Designing a nanobody against an ImmA/IrrE family metallo-endopeptidase

A single glutamate stands out on the face of the target where this nanobody sits: it is a negative charge on a helix that also offers methionine, tyrosine and phenylalanine. The target is an ImmA/IrrE family metallo-endopeptidase, or possibly one domain of it. The two chains, each numbered sequentially, are as follows.

Target sequence: MNVKTLVETYKTANPFTLADNLGIEYHYVDFPDKLKGRIVVDDEEPIILLNESIKETPMKYFVMGHELKHALDHSDLLGYYSLCYGGKGKLEREANDFAEELMYYFQKEIA

Starting nanobody: QVQLQESGGGLVQAGGSLRLSCAASGSRLTIMSMGWYRQAPGKQRELVAVINVDGANYADSVKGRFTISRDNAKNTVYLQMDSLRPEDTAVYYCNAKLWSRPDYGYWGQGTQVTVSS

Predicted structure:
């Protein structure tokens, strides 16, 4: 599902509100500082994990949008791609593009 | 790539006011934060103010006197500088960070602010 459709459907670009509306579970956890977020899969359901270190920064919105893309469109591929050089790069670019577009709508929403 | 253009600098007497503007241009700009830094001769560049989705933050030395604001439609940030002091004399630089490159800051060329006593 693309960003425009999500924003129009749920009337928000806030990635945390979108995750709530989509029934996607997320938690803050302690990671090494270089890792800002990840997806884990539990019983074929994606769970978003966010680094506690970004909780009080604006980066939480971008990282949540990035992981939301993975949860929606990449969750069945993540284990496979963790072992492949280059494969993870494409999915990461897709997630970054999604997050960037989502932030475009979000910053207009909160202005 | 992002280009930043500052304007609004100049000479002003102590107690006066000045308003700086910085317009960001480039393709597909989605800017996480914009802000102002300043550098006086012989000193290190220091943060003056920054604005993002969570609000504005100011250096202690300018709180209550300076106000940062942002026009997202124009990708422009403003710095309203009131009650100016000679120690505010510096080159003021605009800074922007994109969501896609949060560790990399784009910088303007700077605009001179001179406050005479």
């Amino acid at each position: 599902m693309n960003v425009k459709t999500l924003v129009e459907t749920y009337k928000t670009a806030n990635p945390f509100t979108l995750a709530d509306n989509l029934g996607i579970e997320y938690h803050y956890v302690d990671f090494p500082d270089k890792l800002k977020g990840r997806i884990v899969v539990d019983d074929e359901e994606p769970i978003i994990l966010l680094n506690e270190s970004i909780k009080e920064t604006p980066m939480k919105y971008f990282v949540m949008g990035h992981e939301l893309k993975h949860a929606l469109d990449h969750s069945d591929l993540l284990g496979y791609y963790s072992l492949c050089y280059g494969g993870k790069g494409k999915l990461e670019r897709e997630a970054n593009d999604f997050a960037e577009e989502l932030m475009y709508y979000f910053q207009k929403e909160i202005a | 790539q992002v280009q930043l253009q500052e304007s609004g600098g100049g000479l002003v007497q102590a107690g006066g006011s000045l308003r700086l503007s910085c317009a960001a241009s480039g393709s597909r700009l989605t800017i996480m934060s914009m802000g102002w830094y300043r550098q006086a001769p012989g000193k290190q560049r220091e943060l003056v103010a920054v604005i993002n989705v969570d609000g504005a933050n100011y250096a202690d030395s300018v709180k209550g006197r300076f106000t940062i604001s942002r026009d997202n439609a124009k990708n422009t940030v403003y710095l309203q500088m009131d009650s100016l002091r000679p120690e505010d004399t510096a080159v003021y630089y605009c800074n922007a960070k994109l969501w896609s490159r949060p560790d990399y800051g784009y910088w303007g060329q700077g605009t001179q602010v001179t406050v005479s006593s």

The glutamate is E100 of the target. Near it in the site lie M103, Y104, Q107 and I110, with P58, M59, Y61 and F62 supplying more nonpolar surface. In the starting design, W99 in the nanobody's CDR3 leaned on target residues P58, F62 and M103, while P102 in the same loop covered M59. From CDR2, N52 touched P58 and V53 met P58, Y61 and I110. In CDR1, T30 rested on M103 and M32 on M59. The framework residue N72 used its side chain to hydrogen-bond the backbone of Q107. Every effect on binding described here is a computed estimate of interface quality, not a laboratory result, and the structures are modelled too.

The first design carried T30K + I31V, two neighboring changes in CDR1. T30 had been resting on the target's M103, and I31 had only grazed Q107. The pair was predicted to diminish binding, so the working design stayed as it was. The model gave no dependable placement for either new side chain. One plausible reason is that lysine's charge suits the nonpolar M103 less well than threonine did, though the two changes were not separated.

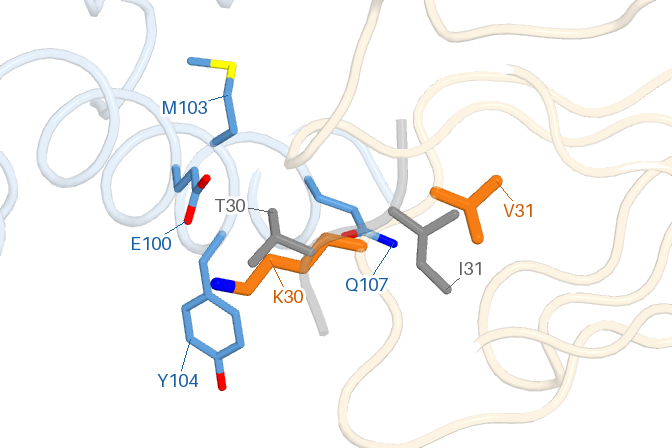
T30K + I31V in gray (old) and orange (new), with target residues E100, M103, Y104 and Q107 in blue. The close-ups each come from a single predicted structure, whose polar contacts are dashed; only those that persist from model to model count as bonds in the text.

Next came S100G + P102L, both in CDR3. S100 made slight contact with the target's E100, and P102 sat against M59. Predicted binding was weaker, and the starting nanobody remained the working design. Neither new residue could be placed reliably. Glycine has no side chain to offer E100, which may have contributed, but the result belongs to the pair.

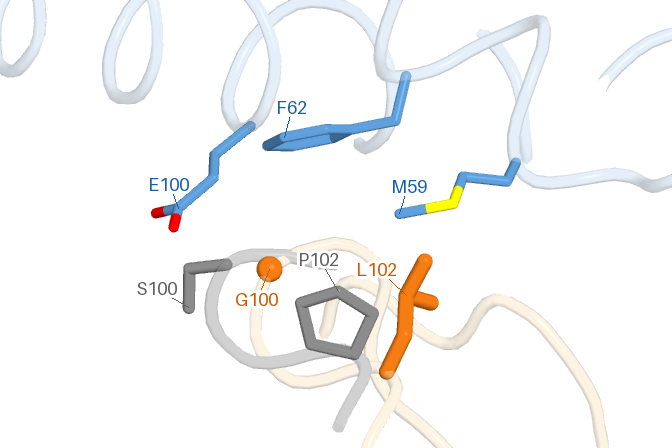
S100G + P102L, with target residues M59, F62 and E100.

W99I tested the CDR3 tryptophan by itself. Its broad aromatic ring had been spread over P58, F62 and M103 of the target. With isoleucine there, predicted binding was weaker, and the change was not kept. The model offered no trustworthy contacts for I99. Since this was a lone change, the loss can be tied to the position: isoleucine is probably too small to cover the surface that the tryptophan covered.

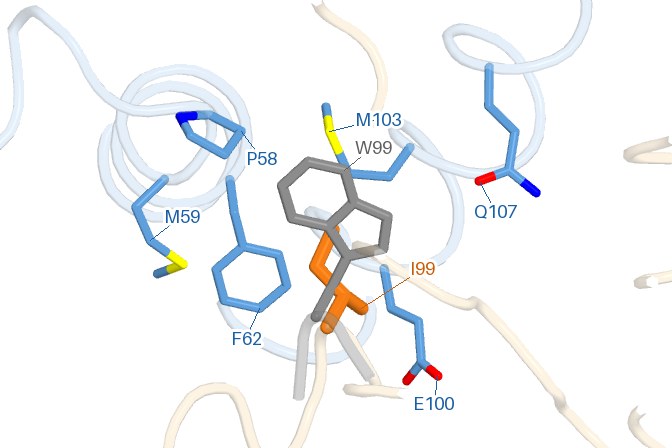
W99I, the variant laid onto the earlier design's pose, with target residues P58, M59, F62, E100, M103 and Q107.

M32H + D54A joined a CDR1 change to a CDR2 change. M32 had been lying against M59 of the target, whereas D54 made only light contact with T57, P58 and Y61. The combination was predicted to diminish binding, and the working design did not change. Contacts for H32 and A54 could not be read with any assurance. Histidine is more polar than methionine and may be a poorer partner for M59, but the effect of D54A is mixed in with it.

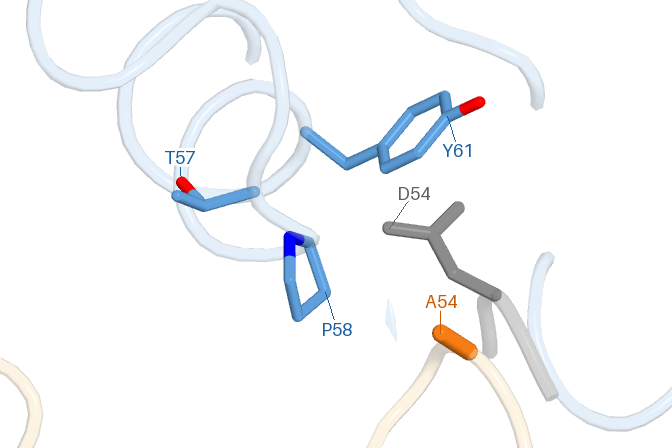
The D54A part of the design, with target residues T57, P58 and Y61.

T30E + S100H returned to CDR1 and CDR3. T30 was the residue on the target's M103, and S100 the one lightly touching E100. This design also came out with weaker predicted binding and was set aside. Neither replacement had a position worth interpreting. A glutamate at position 30 would bring negative charge to a region that already holds E100, so repulsion is a reasonable suspect, with the histidine's share unknown.

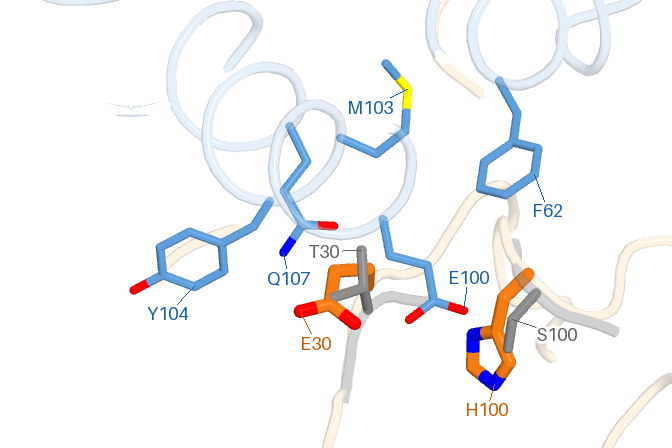
T30E + S100H, with target residues F62, E100, M103, Y104 and Q107.

V53L, in CDR2, was another change made alone. V53 had been nestled among P58, Y61 and I110 of the target. Leucine is just one carbon larger and equally nonpolar, yet predicted binding was weaker, and valine stayed. No settled contacts were available for L53. The space there may be tight enough that the extra length or different branching matters, but the contacts cannot confirm it.

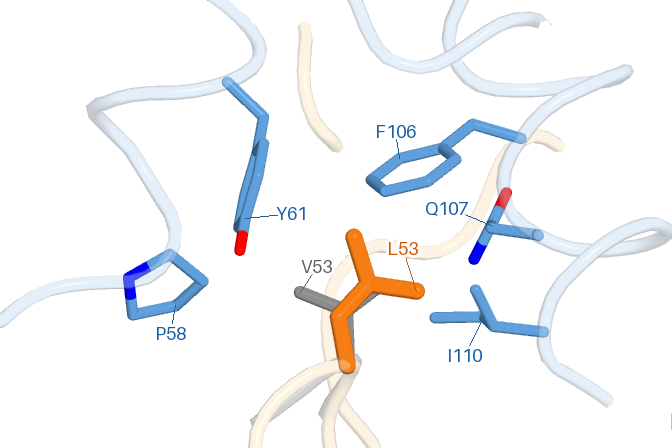
V53L, with target residues P58, Y61, F106, Q107 and I110.

R28K + I31Y changed two CDR1 residues at the margin of the interface. R28 had a faint contact with the target's E100, and I31 a faint one with Q107. Together they were predicted to diminish binding, leaving the working design untouched. The model was unsure where both new side chains belonged. Because R28K preserves the positive charge, the much bulkier tyrosine is the more drastic swap, but nothing here isolates it as the cause.

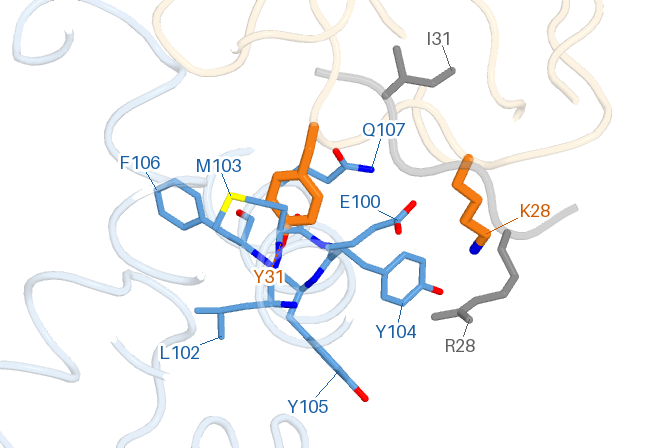
R28K + I31Y, the variant laid onto the earlier design's pose, with target residues E100, L102, M103, Y104, Y105, F106 and Q107.

D54A + P102V paired CDR2 with CDR3. D54 was in light contact with T57, P58 and Y61 of the target, and P102 was against M59. Predicted binding was weaker once more, and neither change was carried forward. No firm contacts emerged for A54 or V102. Alanine's short side chain has little with which to reach the target, a possible part of the explanation.

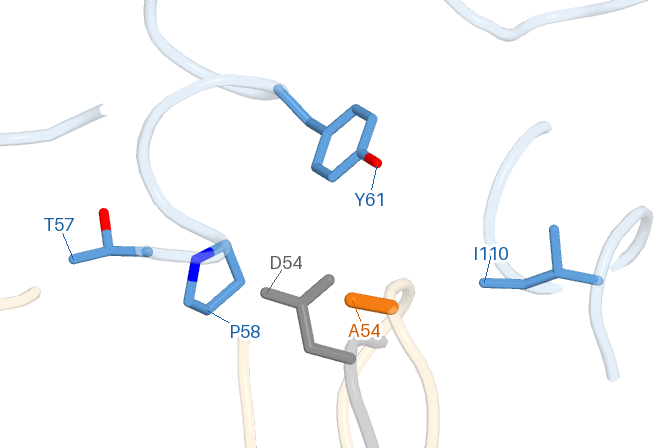
The D54A part of the design, with target residues T57, P58, Y61 and I110.

I31E + S100G altered two residues that each made only marginal contact: I31 with the target's Q107, S100 with E100. The design was predicted to diminish binding and was dropped. Neither new residue could be located well enough to list contacts. The added glutamate puts a negative charge in the same neighborhood as E100, which may be unfavorable, though the glycine came with it.

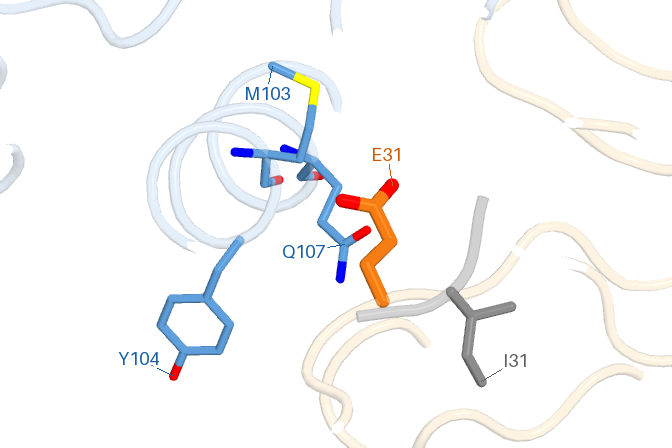
The I31E part of the design, laid onto the earlier design's pose, with target residues M103, Y104 and Q107.

T30W + D54Y placed large aromatic residues in CDR1 and CDR2. T30 had rested on M103 of the target, and D54 had brushed T57, P58 and Y61. Predicted binding was weaker, so the starting nanobody was still the working design. The modelled positions of W30 and Y54 were too uncertain to interpret. Sheer bulk may have been hard to accommodate, at one site or both.

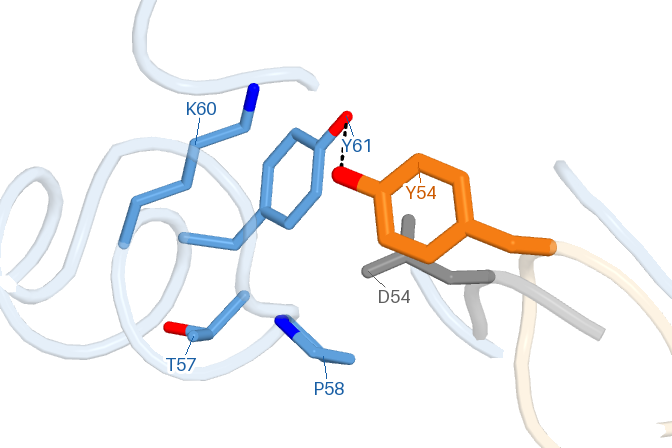
The D54Y part of the design, with target residues T57, P58, K60 and Y61.

D54M took position 54 alone, replacing the aspartate that lightly touched T57, P58 and Y61 with a long, flexible, uncharged side chain. The computed effect was a large boost to binding, and D54M became part of the working design. M54 settled firmly against the target's E56, T57 and P58. Elsewhere, V53 gained contact with Q107, and W99 reached M59 and Q107. The likely reason is that methionine combines reach with a nonpolar surface, while aspartate is short and carries a charge close to that of E56.

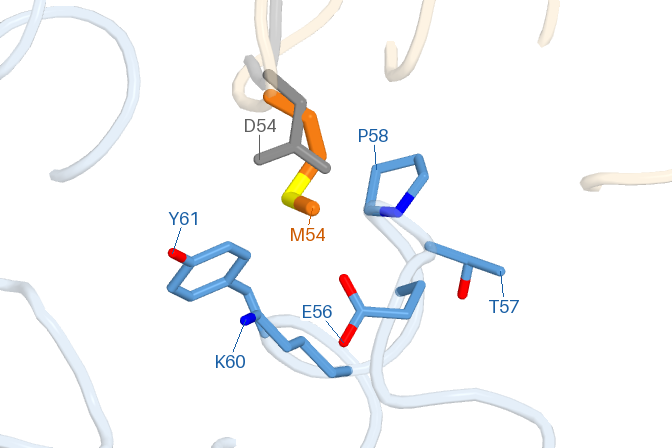
D54M, with target residues E56, T57, P58, K60 and Y61.

M54N + S100Y started from that new working design. M54 now covered E56, T57 and P58 of the target, and S100 still made its slight contact with E100. Predicted binding fell heavily, and both changes were discarded. The model could not place N54 or Y100 with assurance. Asparagine is shorter and more polar than methionine, so lost nonpolar contact is a fair guess, but the tyrosine may have hurt as well.

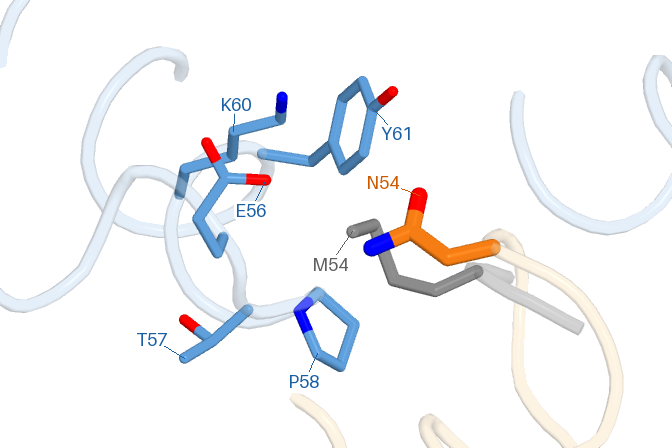
The M54N part of the design, with target residues E56, T57, P58, K60 and Y61.

P102V was now tried without a partner. The CDR3 proline sat against the target's M59, and valine is a nonpolar residue of similar size. The change was predicted to diminish binding, and proline was retained. This time the new residue was well placed, and it still rested on M59. The listed contacts therefore do not explain the loss; proline's stiffer backbone may help hold the loop in shape.

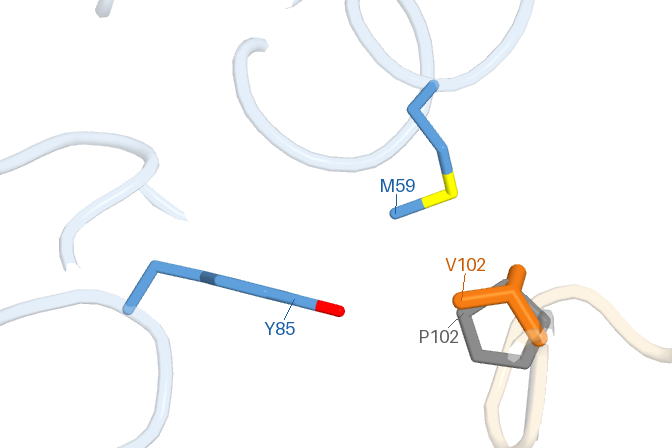
P102V, with target residues M59 and Y85.

I31L + P102D combined CDR1 and CDR3. In the working design, the backbone of I31 hydrogen-bonded to the target's Q107, and P102 lay on M59. Predicted binding was much weaker, and the working design held. No reliable contacts could be assigned to L31 or D102. A charged aspartate is a poor match for the nonpolar M59, which may account for some of the drop, while the leucine's part remains open.

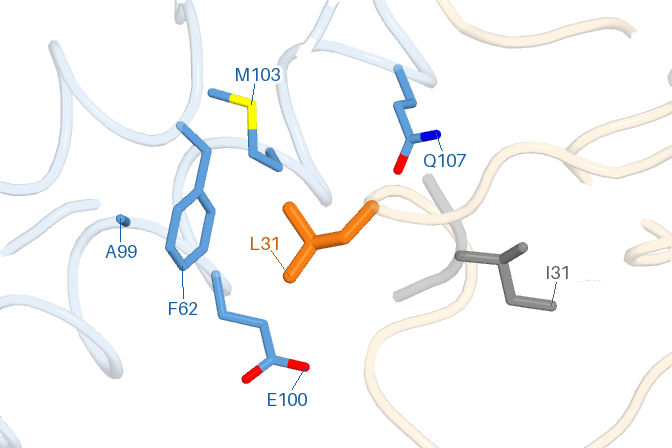
The I31L part of the design, laid onto the earlier design's pose, with target residues F62, A99, E100, M103 and Q107.

L29R + S100T brought in a CDR1 position not changed before. L29 had no steady contact with the target, and S100 only skimmed E100. Predicted binding was stronger, and both changes entered the working design. R29 formed a salt bridge with E100, T100 moved onto F62, and the backbone of T30 gained a hydrogen bond to E100. Opposite charges meeting at E100 offer a natural explanation, although the threonine cannot be denied a share.

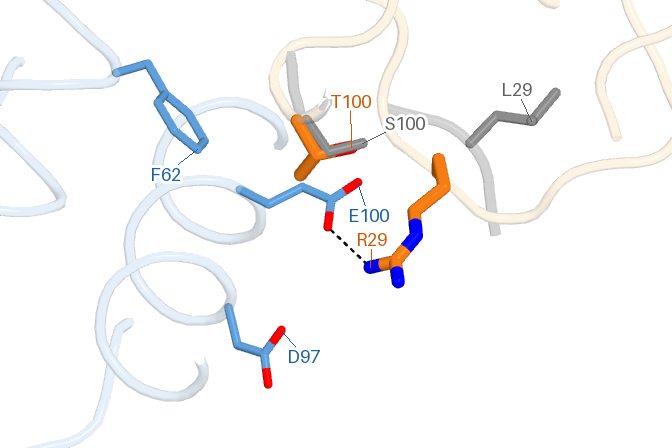
L29R + S100T, with target residues F62, D97 and E100.

T30I + T100L built on that design. T30 was now against E100 and Y104 of the target, with its backbone hydrogen-bonded to E100, and T100 was on F62. The pair was predicted to boost binding further, and both changes were kept. I30 preserved the backbone hydrogen bond and the contacts with E100 and Y104, while L100 held F62 and added N96 and E100. Leucine's larger nonpolar side chain probably covers more of the helix surface, though the pair was never split.

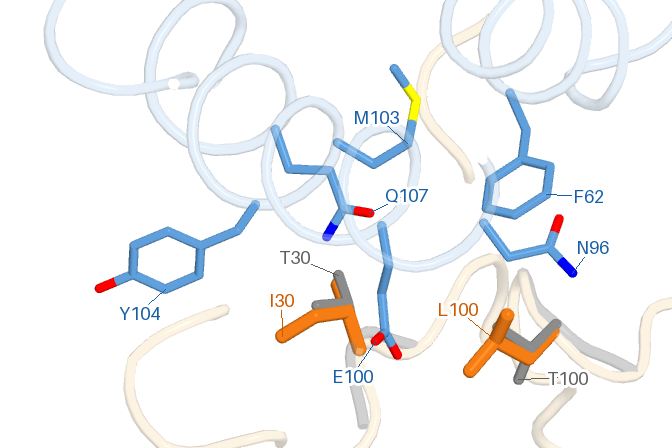
T30I + T100L, with target residues F62, N96, E100, M103, Y104 and Q107.

I31H + M32Q put two more polar residues side by side in CDR1. The backbone of I31 hydrogen-bonded to the target's Q107, and M32 lay on P58 and M59. Predicted binding was far weaker, and neither change was adopted. The model reached no clear view of H31 or Q32. Glutamine is more polar than methionine and may suit P58 and M59 less, but the histidine is an equally open suspect.

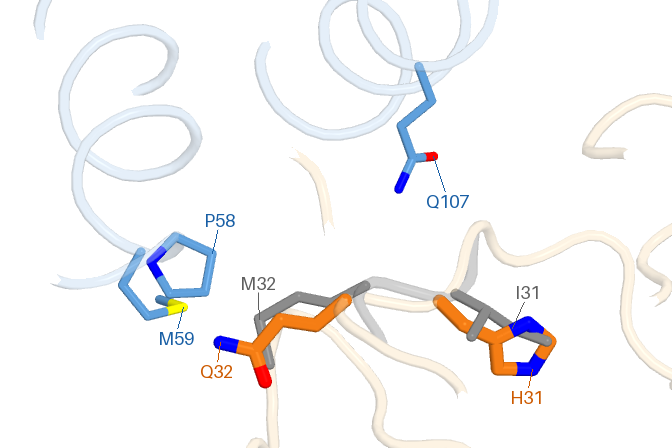
I31H + M32Q, with target residues P58, M59 and Q107.

The best design of the run was therefore the one carrying L29R + T30I + D54M + S100L, with predicted binding far stronger than that of the starting nanobody.

Final nanobody: QVQLQESGGGLVQAGGSLRLSCAASGSRRIIMSMGWYRQAPGKQRELVAVINVMGANYADSVKGRFTISRDNAKNTVYLQMDSLRPEDTAVYYCNAKLWLRPDYGYWGQGTQVTVSS

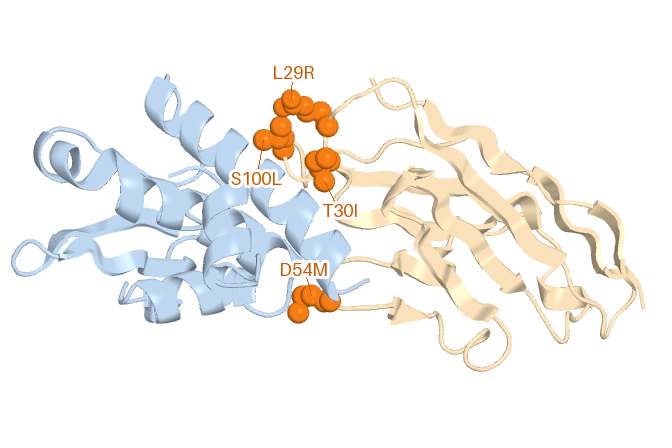
The whole final complex, with the target in pale blue, the binder in pale orange, and the side chains that differ from the start as orange spheres.

What the predictions favor on this target is a broad nonpolar contact with one well-placed positive charge. W99 is central: it touches P58, M59, F62, M103 and Q107, and isoleucine was a poor substitute. Position 54 favors methionine, the clearest single gain; aspartate was inferior, and alanine, tyrosine and asparagine fared badly in company with other changes. V53 fits among P58, Y61, F106, Q107 and I110, and even leucine was disfavored.

Around E100, the predictions favor arginine at position 29, isoleucine at 30 and leucine at 100. These arrived in pairs, so their separate worth is uncertain. At position 30, lysine, glutamate and tryptophan all appeared in weaker designs; at 100, so did glycine, histidine and tyrosine. Positive charge thus seems to depend on where it is placed.

P102 is best left as proline, since valine lost ground even while touching M59. M32 appears to suit P58 and M59 better than histidine or glutamine, and I31 was not improved by valine, tyrosine, glutamate, leucine or histidine, though each was tested alongside another change. N52, on P58, and N72, bonded to the backbone of Q107, were never varied, so keeping them is the cautious choice. The things to avoid are shrinking the tryptophan, putting polar or charged groups against P58 and M59, and adding negative charge near E100.